The target was the leucine-responsive regulatory protein from Alphaproteobacteria.

Target sequence: MDRFDALILNALQDNARLTAEALSTTVGLSPDACRKRLAKLRASGIIEAEIAVLDPKSVDRGLLLIVEVSLQKERLSDIDAFKARMRAAPEVMQCYYVTGDADFVLILSAADMTDYEAFTRRHFFGDDNVLKFRSSAVMDRVKAGFALPVAPR

Starting minibinder sequence: MSILELVERIIERLEKDPSQLGALASGEPAEFSETAEVKGDIYSLRVAISMDENGELVAQPLSYSYERKKN

The two are predicted to dock like this:
């Protein structure tokens, strides 16, 4: 990872639709050099995904929740079953298997608390291995993103 | 126990308490909590309650928690 790759990766994290021409101005390389580096970076797998990020309120998903979940049985098969269930649920934006008091931390979207309650009936109360969960409504999304600060070596 | 049932319990308690209703009528929201035990399972809710321009109570749930009875 040299300084030019770091500059390209940092710029793409702000806007993945940047052209080689736009990057050349910011990075200080020719457009052809940026194209070659972009192709290599995309082929390497260092860029995990390029996705649209939606405004939750604009799509009637304006209630965001952070949920901590603890399981009764914590065998590897039990952990994997919960992972699979959460991976399949479209309401679940993020699911982390964590250290600490809870086993999982989830980031969820719902239209409102009634919609969220229906989710809990399907996926928490409908799973007898869920020992406890704690939901906190997000009052303000102060900063929510995937950006990683990239430094040259 | 559902979020709506817990909210209803809080609202019913508030509607019977003139001092708390008076504070809400000043226009400032306040936080309330309700905990219920059903067959050993614990349900908890935290909610912000305010009063709208028509004098109706409006609830905004802040936190909802559940703990299953351990065997």

All structures and outcomes described here were computed by a structure prediction model rather than measured, and real binding may differ.

## Trial 1: Y64F

Swapping Y64F in the binder's third strand left the modelled interface about as good as before. The tyrosine had rested against target F133 and hydrogen bonded through its backbone to target S135. Phenylalanine kept the F133 contact and the backbone pairing, and also reached target F125. Elsewhere, binder L4 engaged target E117, while binder S63 lost its hydrogen bond to the S135 backbone. The ring's hydroxyl appeared dispensable, but removing it brought no net benefit, and the starting design remained the current lead.

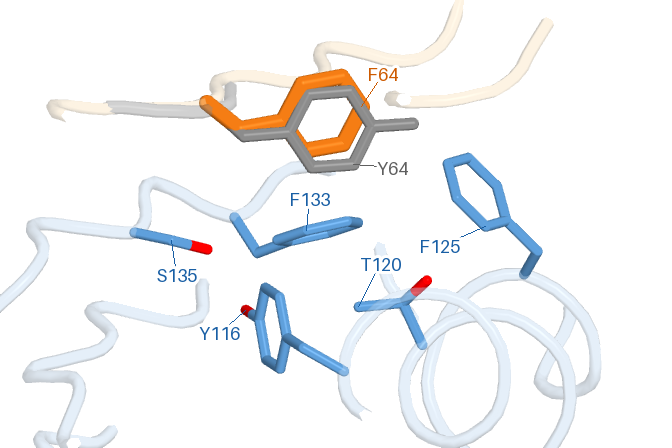
Y64F near target F125, F133 and S135, with the old side chain in gray, the new one in orange and target residues in blue. These views use one predicted model apiece and draw its polar contacts as dashes; the text goes by what most predictions agree on, which may be fewer bonds.

## Trial 2: I3P

I3P, at the start of the binder's first helix, made no appreciable difference to predicted binding. Isoleucine had lain against target Y116 and E117, whereas proline met M113 and E117. Binder L4 also gained contact with target M113 and T114, and binder L62 with target M139. These additions may have offset the loss at Y116, and proline is often tolerated in the first turn of a helix. The swap was not kept.

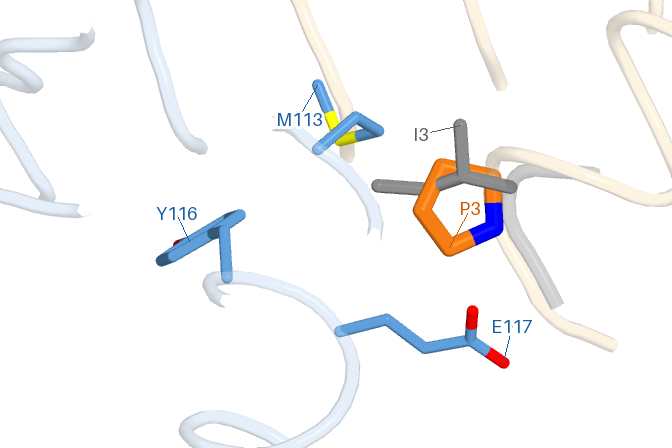
I3P beside target M113, Y116 and E117.

## Trial 3: L4R

With L4R, one position further along the helix, the modelled interface neither improved nor deteriorated. Leucine had only grazed target T114 and E117, and arginine only grazed E117. Arginine can form a salt bridge with glutamate, but none appeared here. The current lead retained L4.

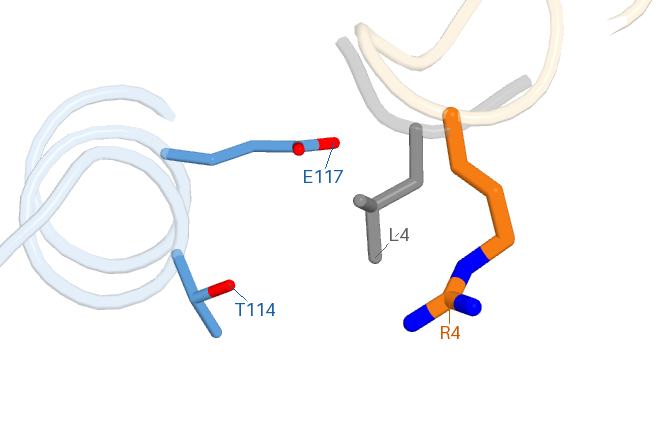
L4R with target T114 and E117.

## Trial 4: R68W

The swap R68W, in the loop after the binder's third strand, was predicted to diminish binding severely. Arginine had hydrogen bonded to the backbones of target D127 and V130, leaned against D128 and L131, and paired its own backbone with that of L131. With tryptophan, the binder could no longer be placed reliably on the target, so there were no new contacts to interpret. A bulky, rigid ring probably could not replace a flexible side chain that donates hydrogen bonds to the backbone of a target loop. R68 stayed.

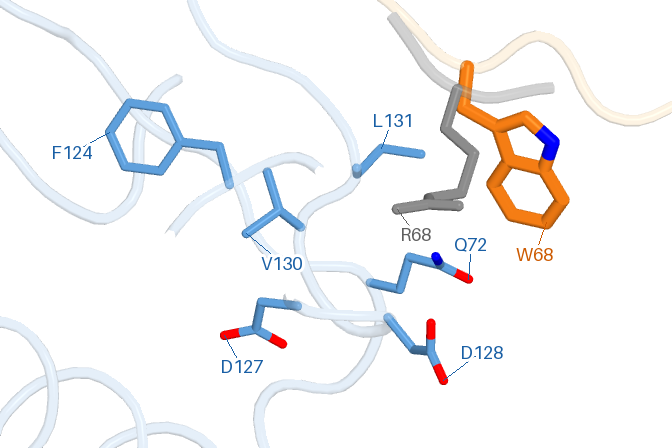
R68W among target residues including D127, D128, V130 and L131.

## Trial 5: L62E

Predicted binding held steady after L62E in the third strand. Leucine and glutamate both made a main-chain hydrogen bond to the backbone of target A137. Such a bond does not directly involve the side chain, which may explain why a charged residue could stand in for a hydrophobic one. The current lead was unchanged.

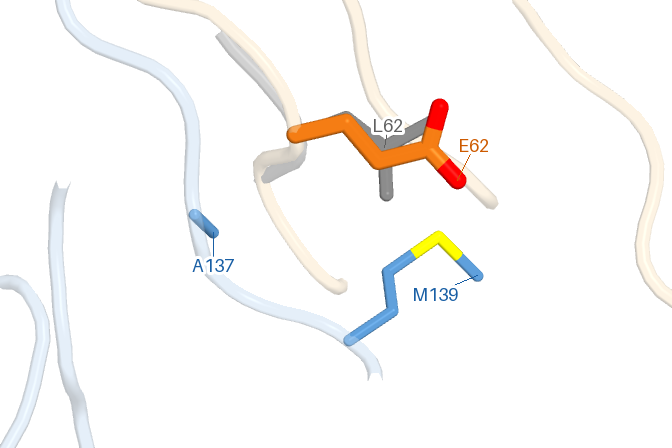
L62E near target A137 and M139.

## Trial 6: S63T

S63T, at the next position in the strand, improved the modelled interface. Serine had hydrogen bonded to the backbone of target S135, while threonine made only glancing contact with R134, S135 and S136, so the contacts did not explain the gain. One possibility is that threonine, whose branched side chain favors strand geometry, steadied the segment that paired with the target. The design carrying T63 became the current lead.

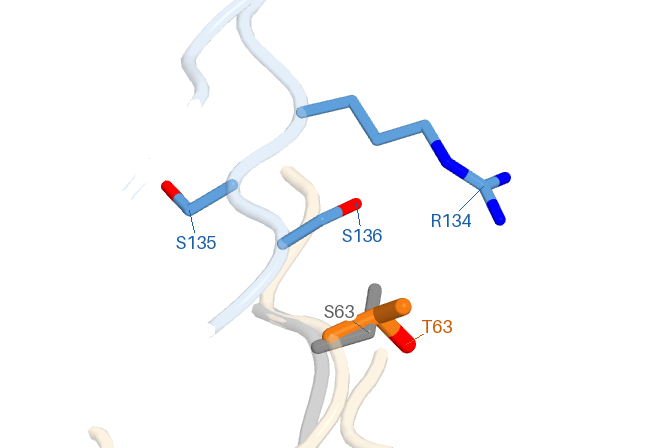
S63T alongside target R134, S135 and S136.

## Trial 7: S2G

In the loop before the first helix, S2G was predicted to boost binding. In the current lead, serine had touched target E117 and hydrogen bonded to it, whereas glycine hardly reached it. Its neighbors gained instead: binder I3 met target M113, and binder L4 met target T114 and formed a backbone hydrogen bond to E117.

Removing the side chain may have let the helix settle closer, offering the free backbone NH groups of its first turn to the target glutamate. G2 was carried forward with T63.

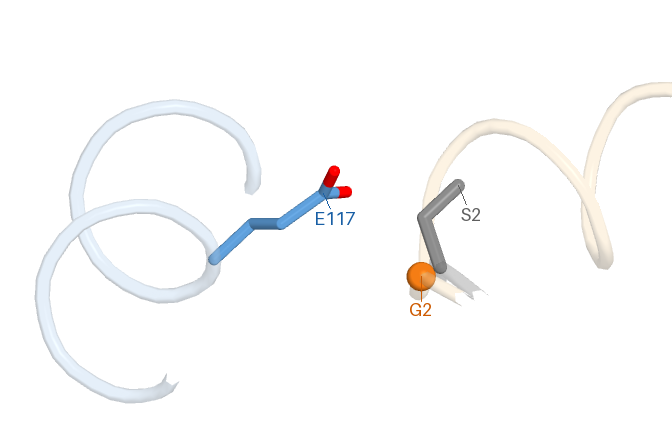
S2G next to target E117.

## Trial 8: L62Y

With L62Y in the third strand, the modelled interface deteriorated. Leucine by now contacted target M139 as well as pairing with the A137 backbone, and tyrosine preserved both interactions. The loss came next door, where binder P61 no longer touched target L63. The larger ring may have nudged this end of the strand out of place, though the contacts did not establish that as the cause. The current lead kept L62.

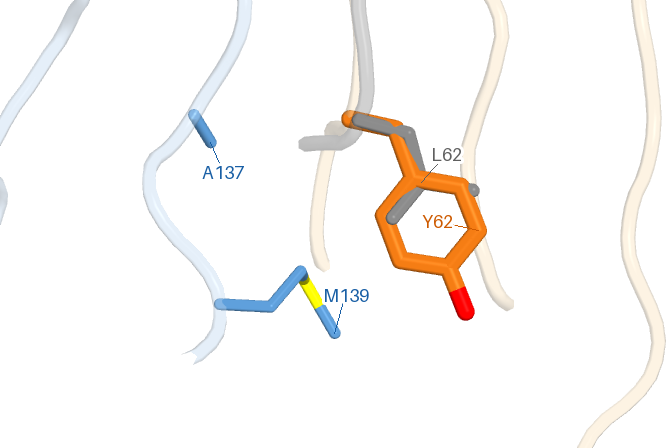
L62Y with target A137 and M139.

## Trial 9: A59M

A59M, earlier in the same strand, had little effect on predicted binding. Alanine had been at the fringe of target M113, and methionine remained there despite its greater length. The extra hydrophobic bulk apparently found no useful target surface to cover, and the swap was dropped.

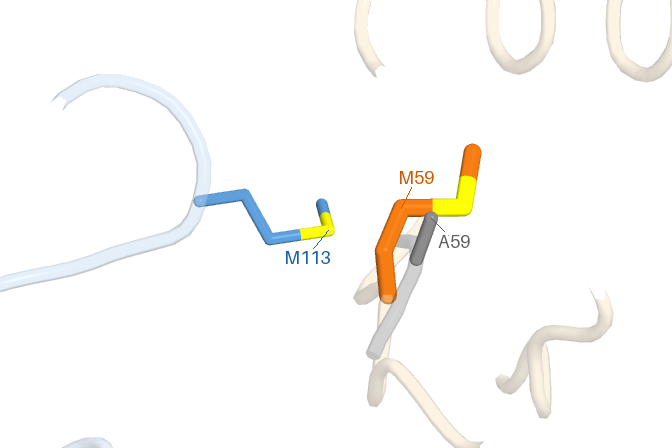
A59M near target M113.

## Trial 10: I3A

The first-helix swap I3A was predicted to diminish binding. Isoleucine had nestled against target M113, Y116 and E117, with a backbone hydrogen bond to E117. Alanine lost that bond and merely brushed M113 and E117, and a new contact between binder L4 and target M113 did not make up the difference.

Proline had been tolerated here in the starting design while still contacting M113 and E117. Together, the two swaps suggested that this position needed more nonpolar bulk than a methyl group, though not necessarily isoleucine. I3 was retained.

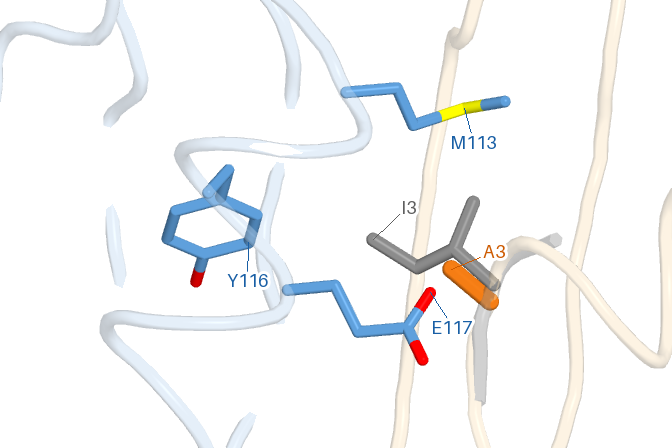
I3A facing target M113, Y116 and E117.

## Trial 11: E67K

Reversing a charge in the third strand with E67K left predicted binding essentially unchanged. Glutamate had lain alongside target K132 without forming a salt bridge, and lysine lay alongside it too. The contact probably depended more on the carbon portions of the side chains than on their charged tips. E67 stayed in the current lead.

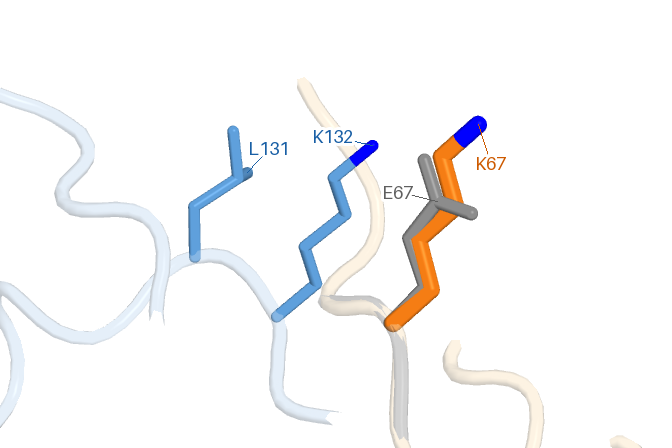
E67K beside target L131 and K132.

## Trial 12: P61L

After P61L in the third strand, the modelled interface improved. Proline had contacted target L63 and M113. Leucine kept only M113, but further along the strand binder Y64 gained contact with target F125.

Proline restricts the backbone and lacks an amide hydrogen, so leucine may have allowed a more regular strand while still offering a hydrophobic surface to M113. The result also suggested that contact with target L63 was not essential, and that its loss alone was unlikely to explain the L62Y outcome. L61 joined G2 and T63 in the current lead.

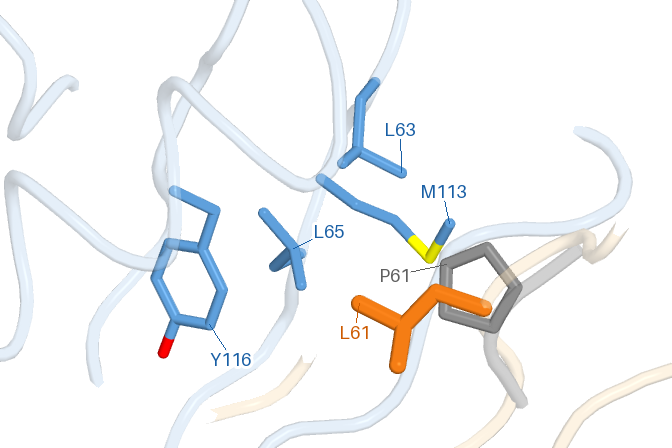
P61L with target L63, L65, M113 and Y116.

## Trial 13: A23L

A23L, in the binder's second helix, was neutral for the modelled interface. Neither alanine nor leucine made any consistent contact with the target, so the larger side chain presumably had nothing to engage there. The swap was not carried forward.

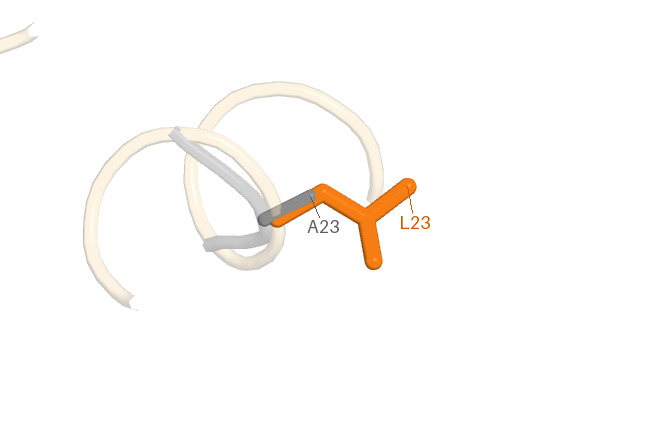
A23L in the binder, with no target residue close enough to be drawn.

## Trial 14: Q60S

Predicted binding stayed about level with Q60S in the third strand. Glutamine had skimmed target M139, and serine skimmed M113 instead. Binder R46 was no longer close to the like-charged target R134, but binder L62 lost its contact with M139. Relief of repulsion and loss of packing may have cancelled out, or both may have mattered little. The current lead kept Q60.

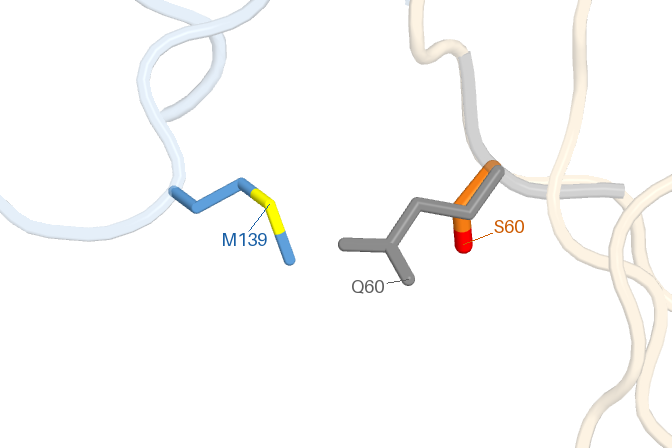
Q60S near target M139.

## Trial 15: K70W

K70W, in the binder's C-terminal loop, produced no real change in predicted binding. Lysine had rested on target L131, while tryptophan found no stable contact. The lysine's contribution therefore seemed minor, in contrast to that of nearby binder R68, where tryptophan had been very costly. K70 was retained.

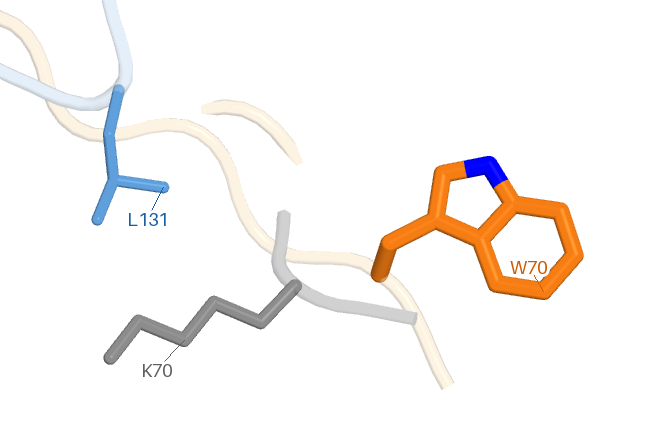
K70W next to target L131.

## Trial 16: L62E

L62E, now made in a design carrying G2, L61 and T63, again left the modelled interface about as good as that of the current lead. Glutamate preserved the backbone pairing with target A137 but gave up leucine's contact with M139. This supported the inference that the backbone bond mattered more here than hydrophobic packing, although tyrosine had shown that not every side chain was acceptable. The swap was not adopted.

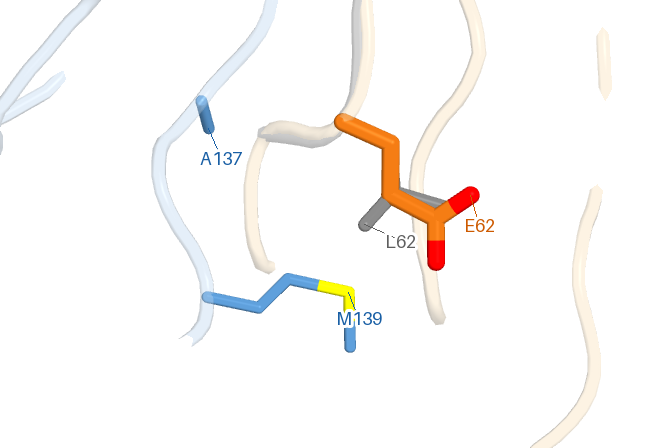
L62E alongside target A137 and M139.

## The resulting design

The best design overall came from trial 12 and combined S2G, P61L and S63T. Together, these swaps were predicted to boost binding greatly over the starting design, and the interface was modelled with confidence.

Final sequence: MGILELVERIIERLEKDPSQLGALASGEPAEFSETAEVKGDIYSLRVAISMDENGELVAQLLTYSYERKKN

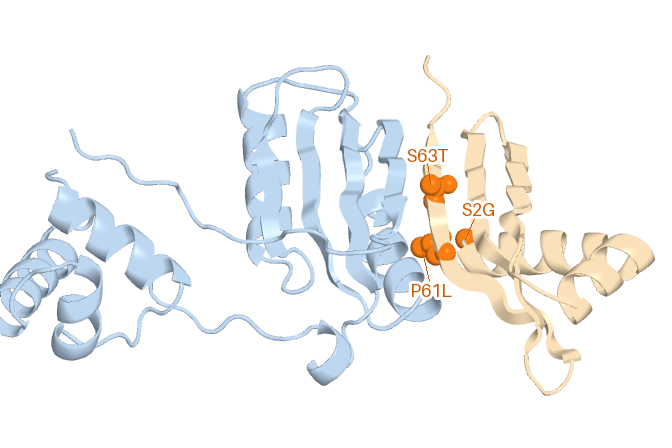
The whole final complex, with the target in pale blue, the binder in pale orange and the side chains that differ from the start as orange spheres.

## What this target wanted from a binder

The predictions favored a binder strand running along the target's strand, with binder L62, Y64 and Y66, and the following loop residue R68, pairing backbone to backbone with target A137, S135, F133 and L131, respectively. Leucine was preferred to proline at binder position 61 and threonine to serine at 63, plausibly because both suited a regular strand. Aromatic rings at binder positions 64 and 66 covered target F125 and F133, with binder Y43 also against F125. Phenylalanine served as well as tyrosine at 64, while 43 and 66 were not varied. At 68, arginine, hydrogen bonding to the target's loop backbone, was strongly preferred to tryptophan.

The other anchor was the start of the binder's first helix, where I3, L4 and V7 covered the target helix around M113, T114, Y116 and E117. Here the predictions favored glycine at binder position 2, a substantial nonpolar side chain at 3, and a backbone at 3 and 4 within hydrogen-bonding reach of target E117.

The binder swaps to avoid, according to the predictions, were tryptophan at 68 above all, along with alanine at 3 and tyrosine at 62. Changing the charge at 4, 62 or 67, adding bulk at 23, 59 or 70, and shortening the side chain at 60 offered no expected gain in binding.